# Fitting a nanobody to a helical surface of a DUF2605 protein

How do you cover a greasy patch without stranding the charges around it? That is the problem at this site on a DUF2605 domain-containing protein from Synechococcales. Its helices present tryptophans and aliphatic side chains, which favor burial, alongside polar groups that need either water or a partner.

The binder is a 124-residue nanobody, numbered sequentially along its chain. All structures and binding changes here are computed, not measured.

Target: MNQEADALLESLLDSLLNDFNHWFKRGQELLKACPDSVMPRVEREAMGVRIDEGLKAIIATRALVNATPAAMAISMEAMTPWHQLVIEVWGLAARVSEANAKNSL

Starting nanobody: QVQLQESGGGLVQPGGSLRLSCAASGFTFSSYYMSWVRQAPEKGLEWVSTIDPGGGKTYYKDSVKGRFTVSRDNAKNTLYLQMNSLKPEDAAQYYCARASLRVSSSRGDPFDLRGQGTQVTVSS

Predicted complex (target, then binder):
């Protein structure tokens, strides 16, 4: 049994989950501050639902891995769609920052 | 010291192709997600494409999927965007930008560095 390798893998997974949680939370903040000229309300609401689902999936993933450590590989595969959502959050952050800079009077 | 320099823009006809390049210097290029974003004169900034640090995963805005290909050469510190089947709506100033998933500077702009841009013009 290689307990050092298992502990390292668990630490890396926890670090990844924390990073995704951070960006999803940032996305919620950006959506609250986002003017209609940057993203229409329907679009913001749809993205908000996807972020909320992502946050719930993070919680579920922690619970699964805590109960069944063998599920770590499957859990890392489940994170692939989360990268797309983070990239969209990064794009939104840039759009909001650009709009704010233009509108400072 | 830290720089991104875009090149390869120009004038093309609809249906034509262009290849954009972005030369990076002054930072560890292979550690970053790299993105292409664009801005047309009467529009806000629009995300186009992203590639992960290793080049293994690519991401595209729906309207460019199948026409645009993002790639990187980490040995040359260069990001590329191959644009095929260009449409008038693709005309814009194109910028490359870096980002990191790591949250050690979590309060900053995720696209904390971008270049001066390169102009793509599509004329009918």

In the starting model, the nanobody's CDR3 loop lies across target W23 and W90, while its CDR2 loop and framework meet target I87. Each candidate mutates the reference, meaning the best nanobody so far.

## S106M+R107G

Is binding preserved with S106M+R107G?

Prediction: Preserved and improved.

Neither original CDR3 residue has a steady target contact. Afterward, M106 only grazes target W23 and G107 still has no partner, but nearby binder D109 gains a salt bridge to target R26 and packs against target A93. The benefit may therefore come from how the loop settles, though neither mutation can be credited alone. Both carry forward into the new reference.

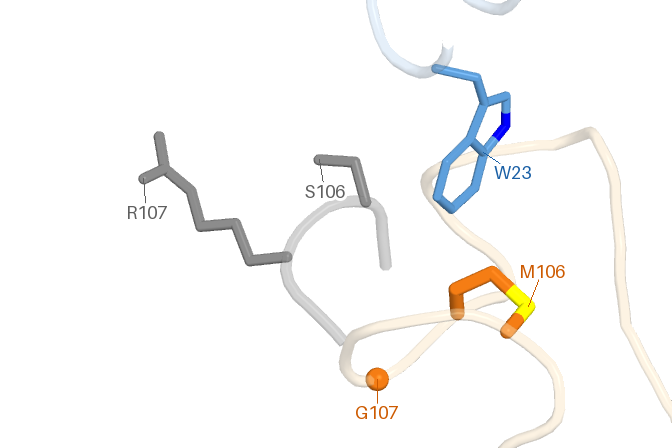
S106M+R107G near target W23, with the old binder laid onto the new pose, old side chains in gray, new ones in orange and target residues in blue. Dashes in these pictures mark polar contacts in a single prediction; the discussion ignores those that don't recur across predictions.

## S100N+D109G

Does S100N+D109G impair binding?

Prediction: Yes, severely.

In CDR3, S100 brushes target W23 and W90, while D109 pairs with target R26 and rests on A93. Glycine cannot make that salt bridge, and asparagine adds bulk beside the tryptophans. Either could matter, but the candidate has no reliable bound structure to inspect.

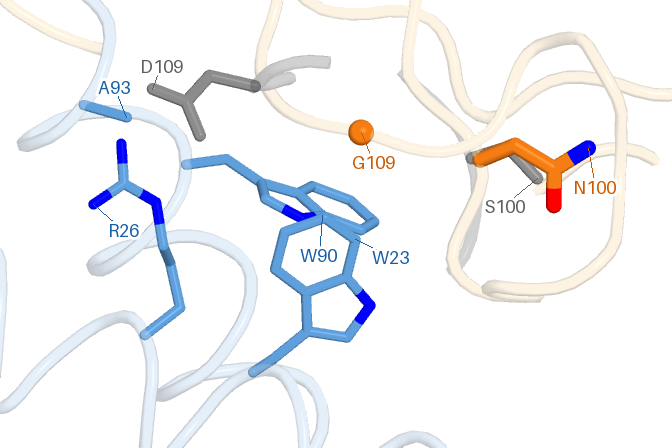
S100N+D109G with target W23, R26, W90 and A93.

## Y33L+R102Y

Is binding enhanced by Y33L+R102Y?

Prediction: No, greatly diminished.

Y33 in CDR1 hydrogen-bonds to target H83 and lies against W90, whereas R102 in CDR3 only skims target D19 in this reference. The candidate cannot be placed with confidence. Leucine lacks tyrosine's ring and hydroxyl, a plausible cause, although R102Y may contribute.

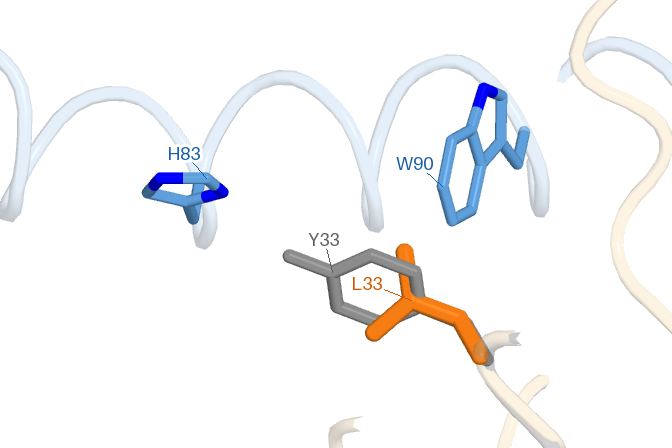
Y33L laid onto the reference pose, with target H83 and W90.

## Y33N+R102I

Which way does Y33N+R102I move binding?

Prediction: Sharply downward.

Asparagine can form hydrogen bonds, but is probably too short to replace tyrosine against target H83 and W90. Isoleucine also removes a positive charge near target D19. No convincing complex emerges, and the two effects remain entangled.

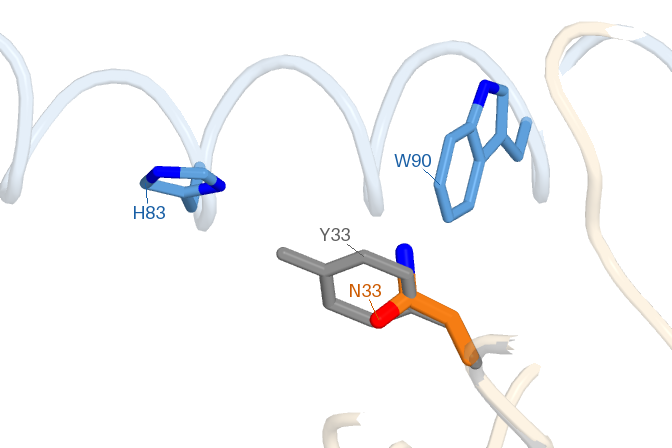
Y33N laid onto the reference pose, beside target H83 and W90.

## L101Y

Would ordering L101Y give me a better binder?

Prediction: No, a much worse one.

L101 in CDR3 nestles against target F20 and V86 while its backbone hydrogen-bonds to target W23. With tyrosine, the binding geometry becomes uncertain. A long, flat ring with a polar tip may not fit a hydrophobic space that suits leucine.

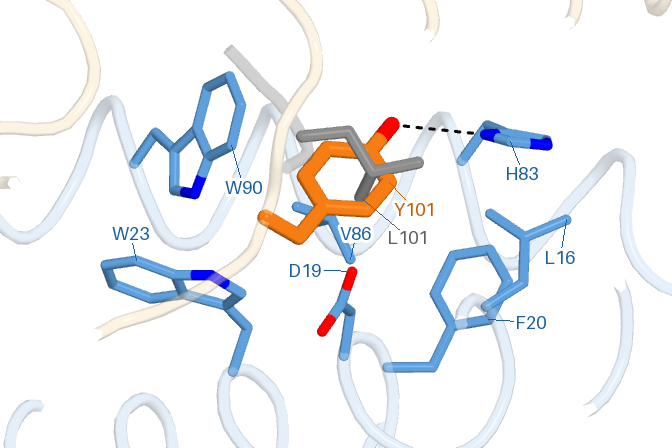
L101Y among target L16, D19, F20, W23, H83, V86 and W90.

## P110S

Is binding preserved with P110S?

Prediction: No, it is greatly reduced.

P110 in CDR3 sits against target W23 and W90, and the serine version finds no dependable placement. Proline stacks well on aromatic faces and restricts the backbone, so serine probably sacrifices both packing and loop shape.

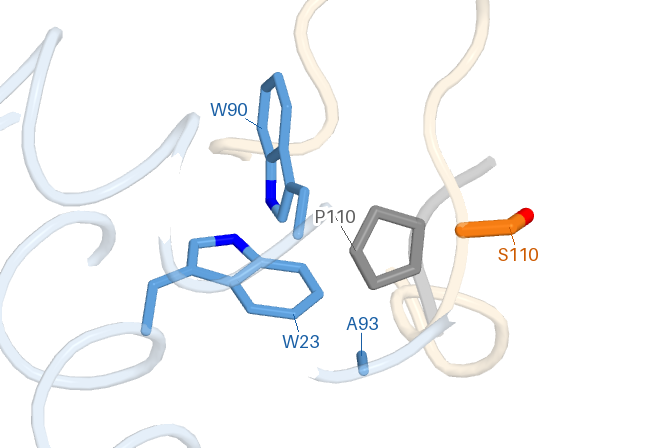
P110S with target W23, W90 and A93.

## T50F+D109W

Does T50F+D109W impair binding?

Prediction: Yes, heavily.

T50 in CDR2 already touches target I87, so phenylalanine may crowd it. Tryptophan at binder position 109 gives up the salt bridge to target R26 and adds bulk near A93. Without a trustworthy complex, neither explanation can be singled out.

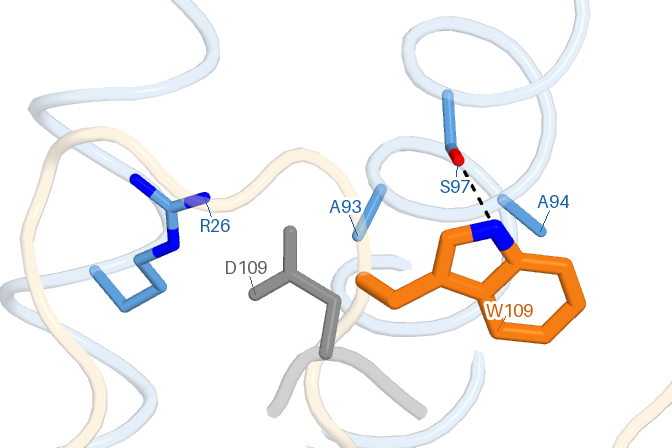
D109W with target R26, A93, A94 and S97.

## K57S

Is binding enhanced by K57S?

Prediction: No, essentially unaltered.

K57 in CDR2 makes only glancing contact with target T80, and serine makes no lasting contact at all. The lysine's length and charge appear to add little here. With no gain, the reference keeps K57.

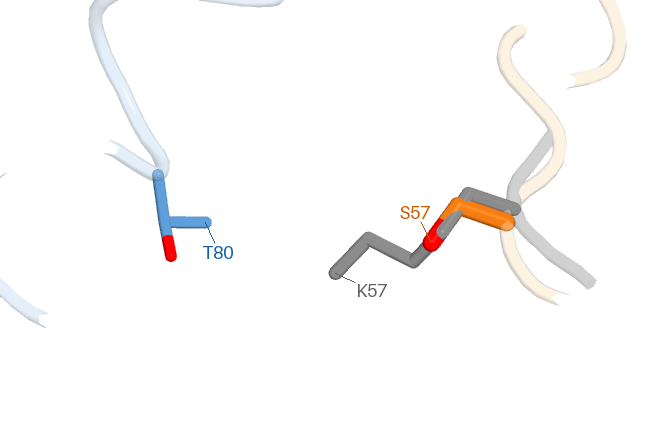
K57S near target T80.

## S100L

In which direction does S100L shift binding?

Prediction: Steeply downward.

Binder S100 only brushes target W23 and W90, so a hydrophobic replacement might seem a way to add packing. Instead, the nanobody loses its well-defined pose. There may be too little room, or serine may help shape CDR3.

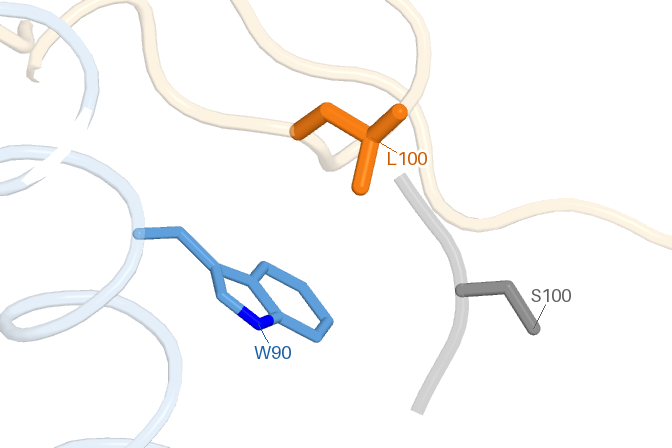
S100L laid onto the reference pose, with target W90.

## S100D

Would S100D give me a better binder?

Prediction: No, a far worse one.

Aspartate brings a charge next to the target tryptophans, where shedding water would be costly, and no reliable complex results. Since leucine also fares badly, serine's small size may matter more than polarity alone.

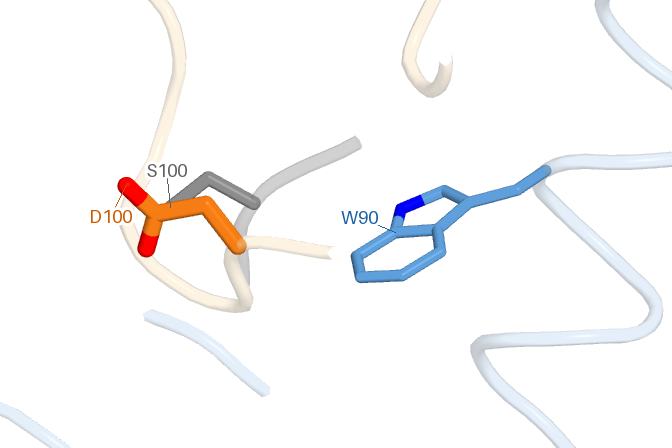
S100D beside target W90.

## T50Y

Is binding preserved with T50Y?

Prediction: No, it drops steeply.

The compact threonine packs against target I87, while the tyrosine version cannot be positioned reliably. This single mutation suggests that a large ring does not fit here, consistent with T50F+D109W.

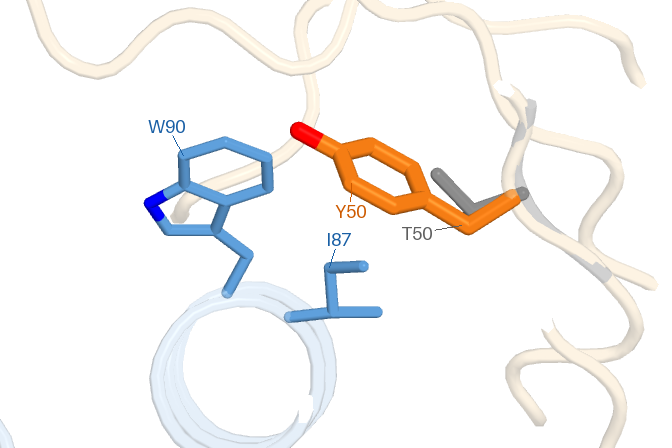
T50Y laid onto the reference pose, with target I87 and W90.

## P110W

Does P110W impair binding?

Prediction: Yes, badly.

Tryptophan offers more hydrophobic surface than proline, yet no credible arrangement replaces the packing against target W23 and W90. With serine also disfavored, the position seems to need proline's particular shape and backbone constraint.

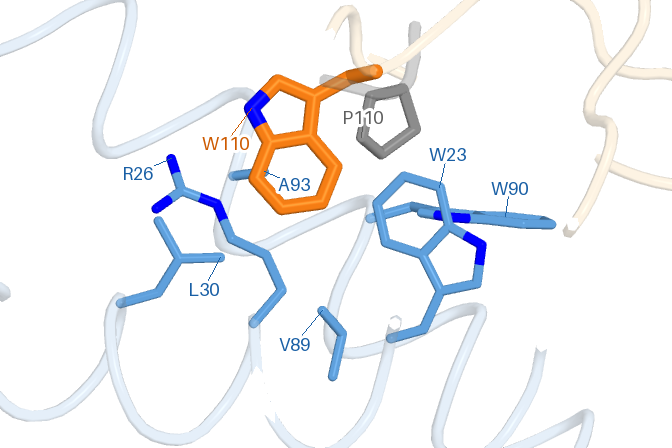
P110W among target W23, R26, L30, V89, W90 and A93.

## K57T+A99L

Is binding enhanced by K57T+A99L?

Prediction: No, strongly diminished.

A99 in CDR3 rests directly on target W90, while binder K57 scarcely reaches target T80. The candidate has no settled pose. Because K57S is tolerated, crowding by L99 is the likelier cause, though it is not tested alone.

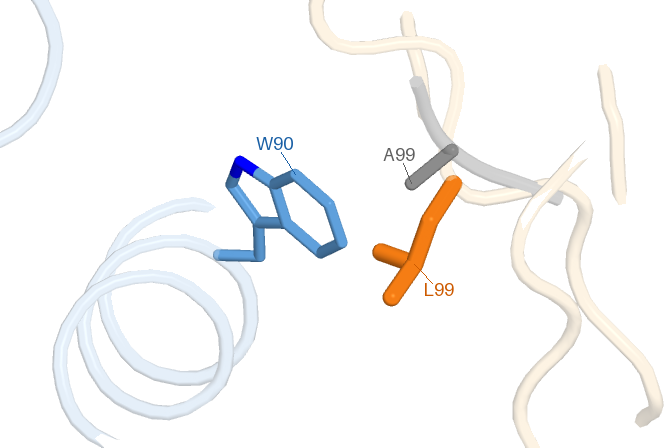
A99L laid onto the reference pose, with target W90.

## F111Y

Which way does F111Y move binding?

Prediction: Upward, binding improves.

At this CDR3 position, both rings pack against target W90, G91 and A94, where the small glycine and alanine leave room for a flat side chain. The unchanged contacts do not explain why the hydroxyl helps. Y111 joins M106 and G107 in the reference.

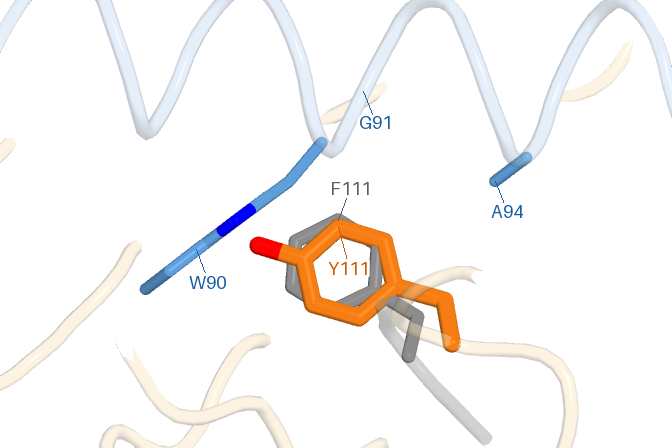
F111Y with target W90, G91 and A94.

## Y111I

Would ordering Y111I get me a better binder?

Prediction: No, a much poorer one.

Isoleucine removes the ring covering target W90, G91 and A94, leaving the complex ill-defined. Phenylalanine and tyrosine both fit, so a broad aromatic face appears to supply something that a branched hydrocarbon cannot.

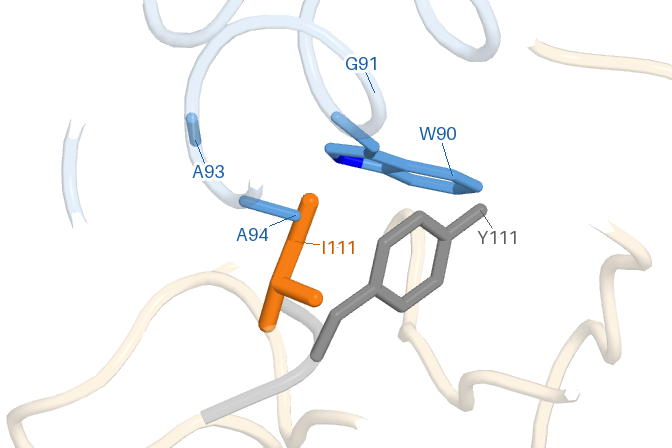
Y111I with target W90, G91, A93 and A94.

## S100W+V103L

Is binding preserved with S100W+V103L?

Prediction: No, it is sharply reduced.

V103 in CDR3 lies against target D19 and H22, and binder S100 skims the target tryptophans. No confident fit survives the pair. W100 is suspect given the other replacements there, but the effect of L103 is unresolved.

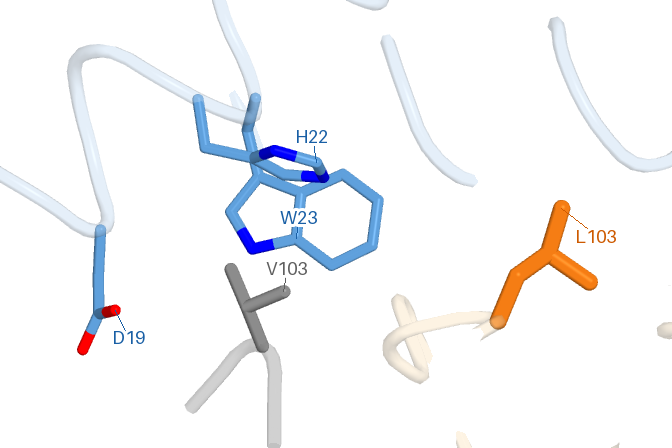
V103L laid onto the reference pose, with target D19, H22 and W23.

## V103P

Does V103P impair binding?

Prediction: No, it improves binding.

Proline keeps valine's contacts with target D19 and H22 and adds W23. Elsewhere, binder G108 gains a backbone hydrogen bond to target R26, and binder P110 picks up target A93. Packing is lost between binder L101 and target D19, and between binder Y111 and target G91.

These scattered shifts suggest that proline holds CDR3 in a better-fitting shape. P103 carries forward into the reference.

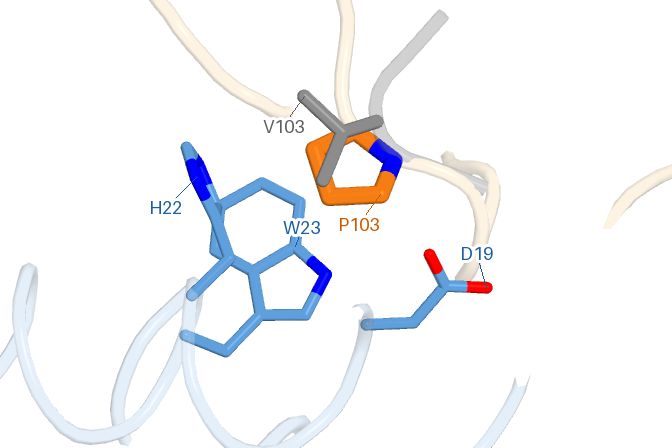
V103P with target D19, H22 and W23.

## P103E+G107N

Is binding enhanced by P103E+G107N?

Prediction: No, diminished.

Where proline packs against target D19, H22 and W23, glutamate only grazes the latter two, and D19 may repel its charge. Binder N107 loses glycine's faint contact with target R26. Either mutation could also alter the loop's bend.

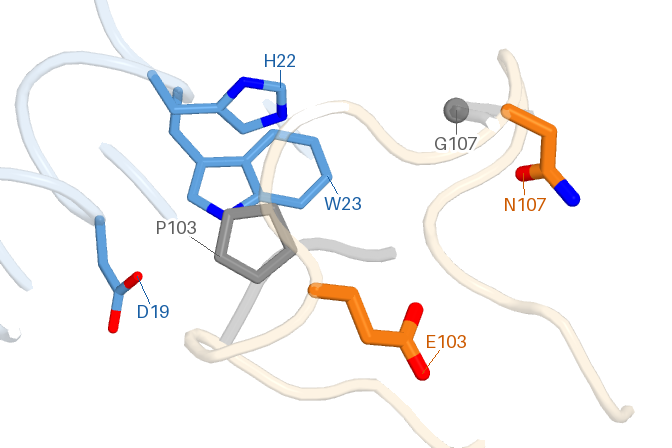
P103E+G107N with target D19, H22 and W23.

## D109G

In which direction does D109G alone shift binding?

Prediction: Far downward.

In this reference, D109 only lightly touches target R26, A94 and S97. Glycine instead brushes target W23. Binder L101 regains target D19, but binder G108 loses its hydrogen bond to target R26, and framework L45 loses its packing against target A94. Aspartate may thus help organize the interface despite its modest direct contacts.

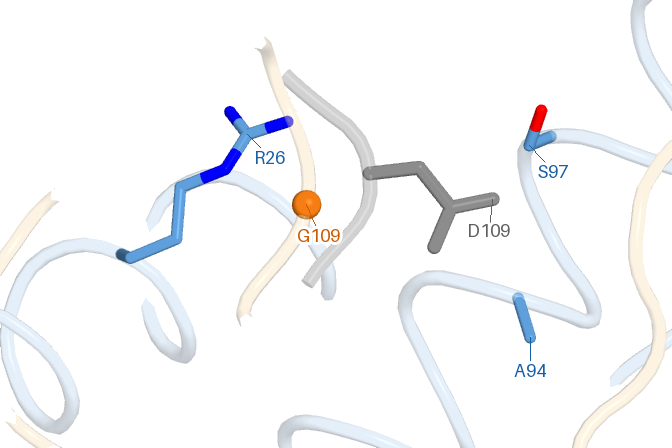
D109G with target R26, A94 and S97.

## The overall best design

The top-ranked nanobody carries V103P+S106M+R107G+F111Y and is predicted to bind far better than the start.

Final sequence: QVQLQESGGGLVQPGGSLRLSCAASGFTFSSYYMSWVRQAPEKGLEWVSTIDPGGGKTYYKDSVKGRFTVSRDNAKNTLYLQMNSLKPEDAAQYYCARASLRPSSMGGDPYDLRGQGTQVTVSS

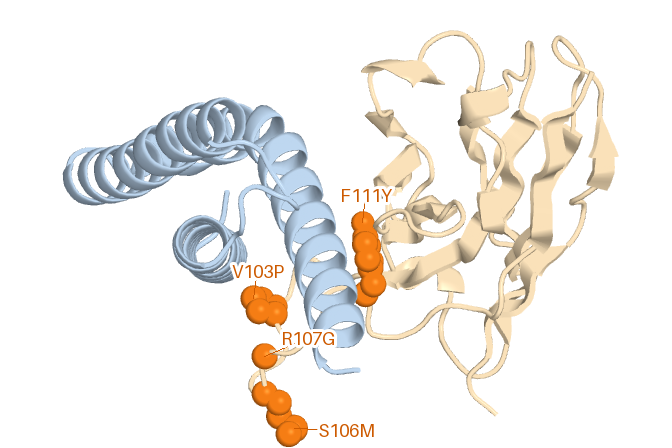
The final complex, with the target in pale blue, the binder in pale orange and the side chains changed by V103P+S106M+R107G+F111Y as orange spheres.

## What this target wants

The predictions favor a closely fitted CDR3 around target W23 and W90. On the binder, that means small residues at 99 and 100, leucine at 101, prolines at 103 and 110, and an aromatic ring at 111, preferably tyrosine. They also favor keeping D109 and the M106/G107 pair, perhaps for loop shape.

Around that core, binder W47, T50 and Y59 cover target I87. Polar contacts complete the final model: binder Y33 with target H83, binder Q39 with target E98, and binder R102 with target S15 and D19. The individual value of these polar links is untested.

The predictions argue against extra bulk at binder positions 50, 100, 101 and 110, and probably 99. They also disfavor serine at 110, glycine at 109 and losing the ring at 111. Light contact is no guarantee of freedom: K57 tolerates serine, while S100 and D109 tolerate none of the replacements tried.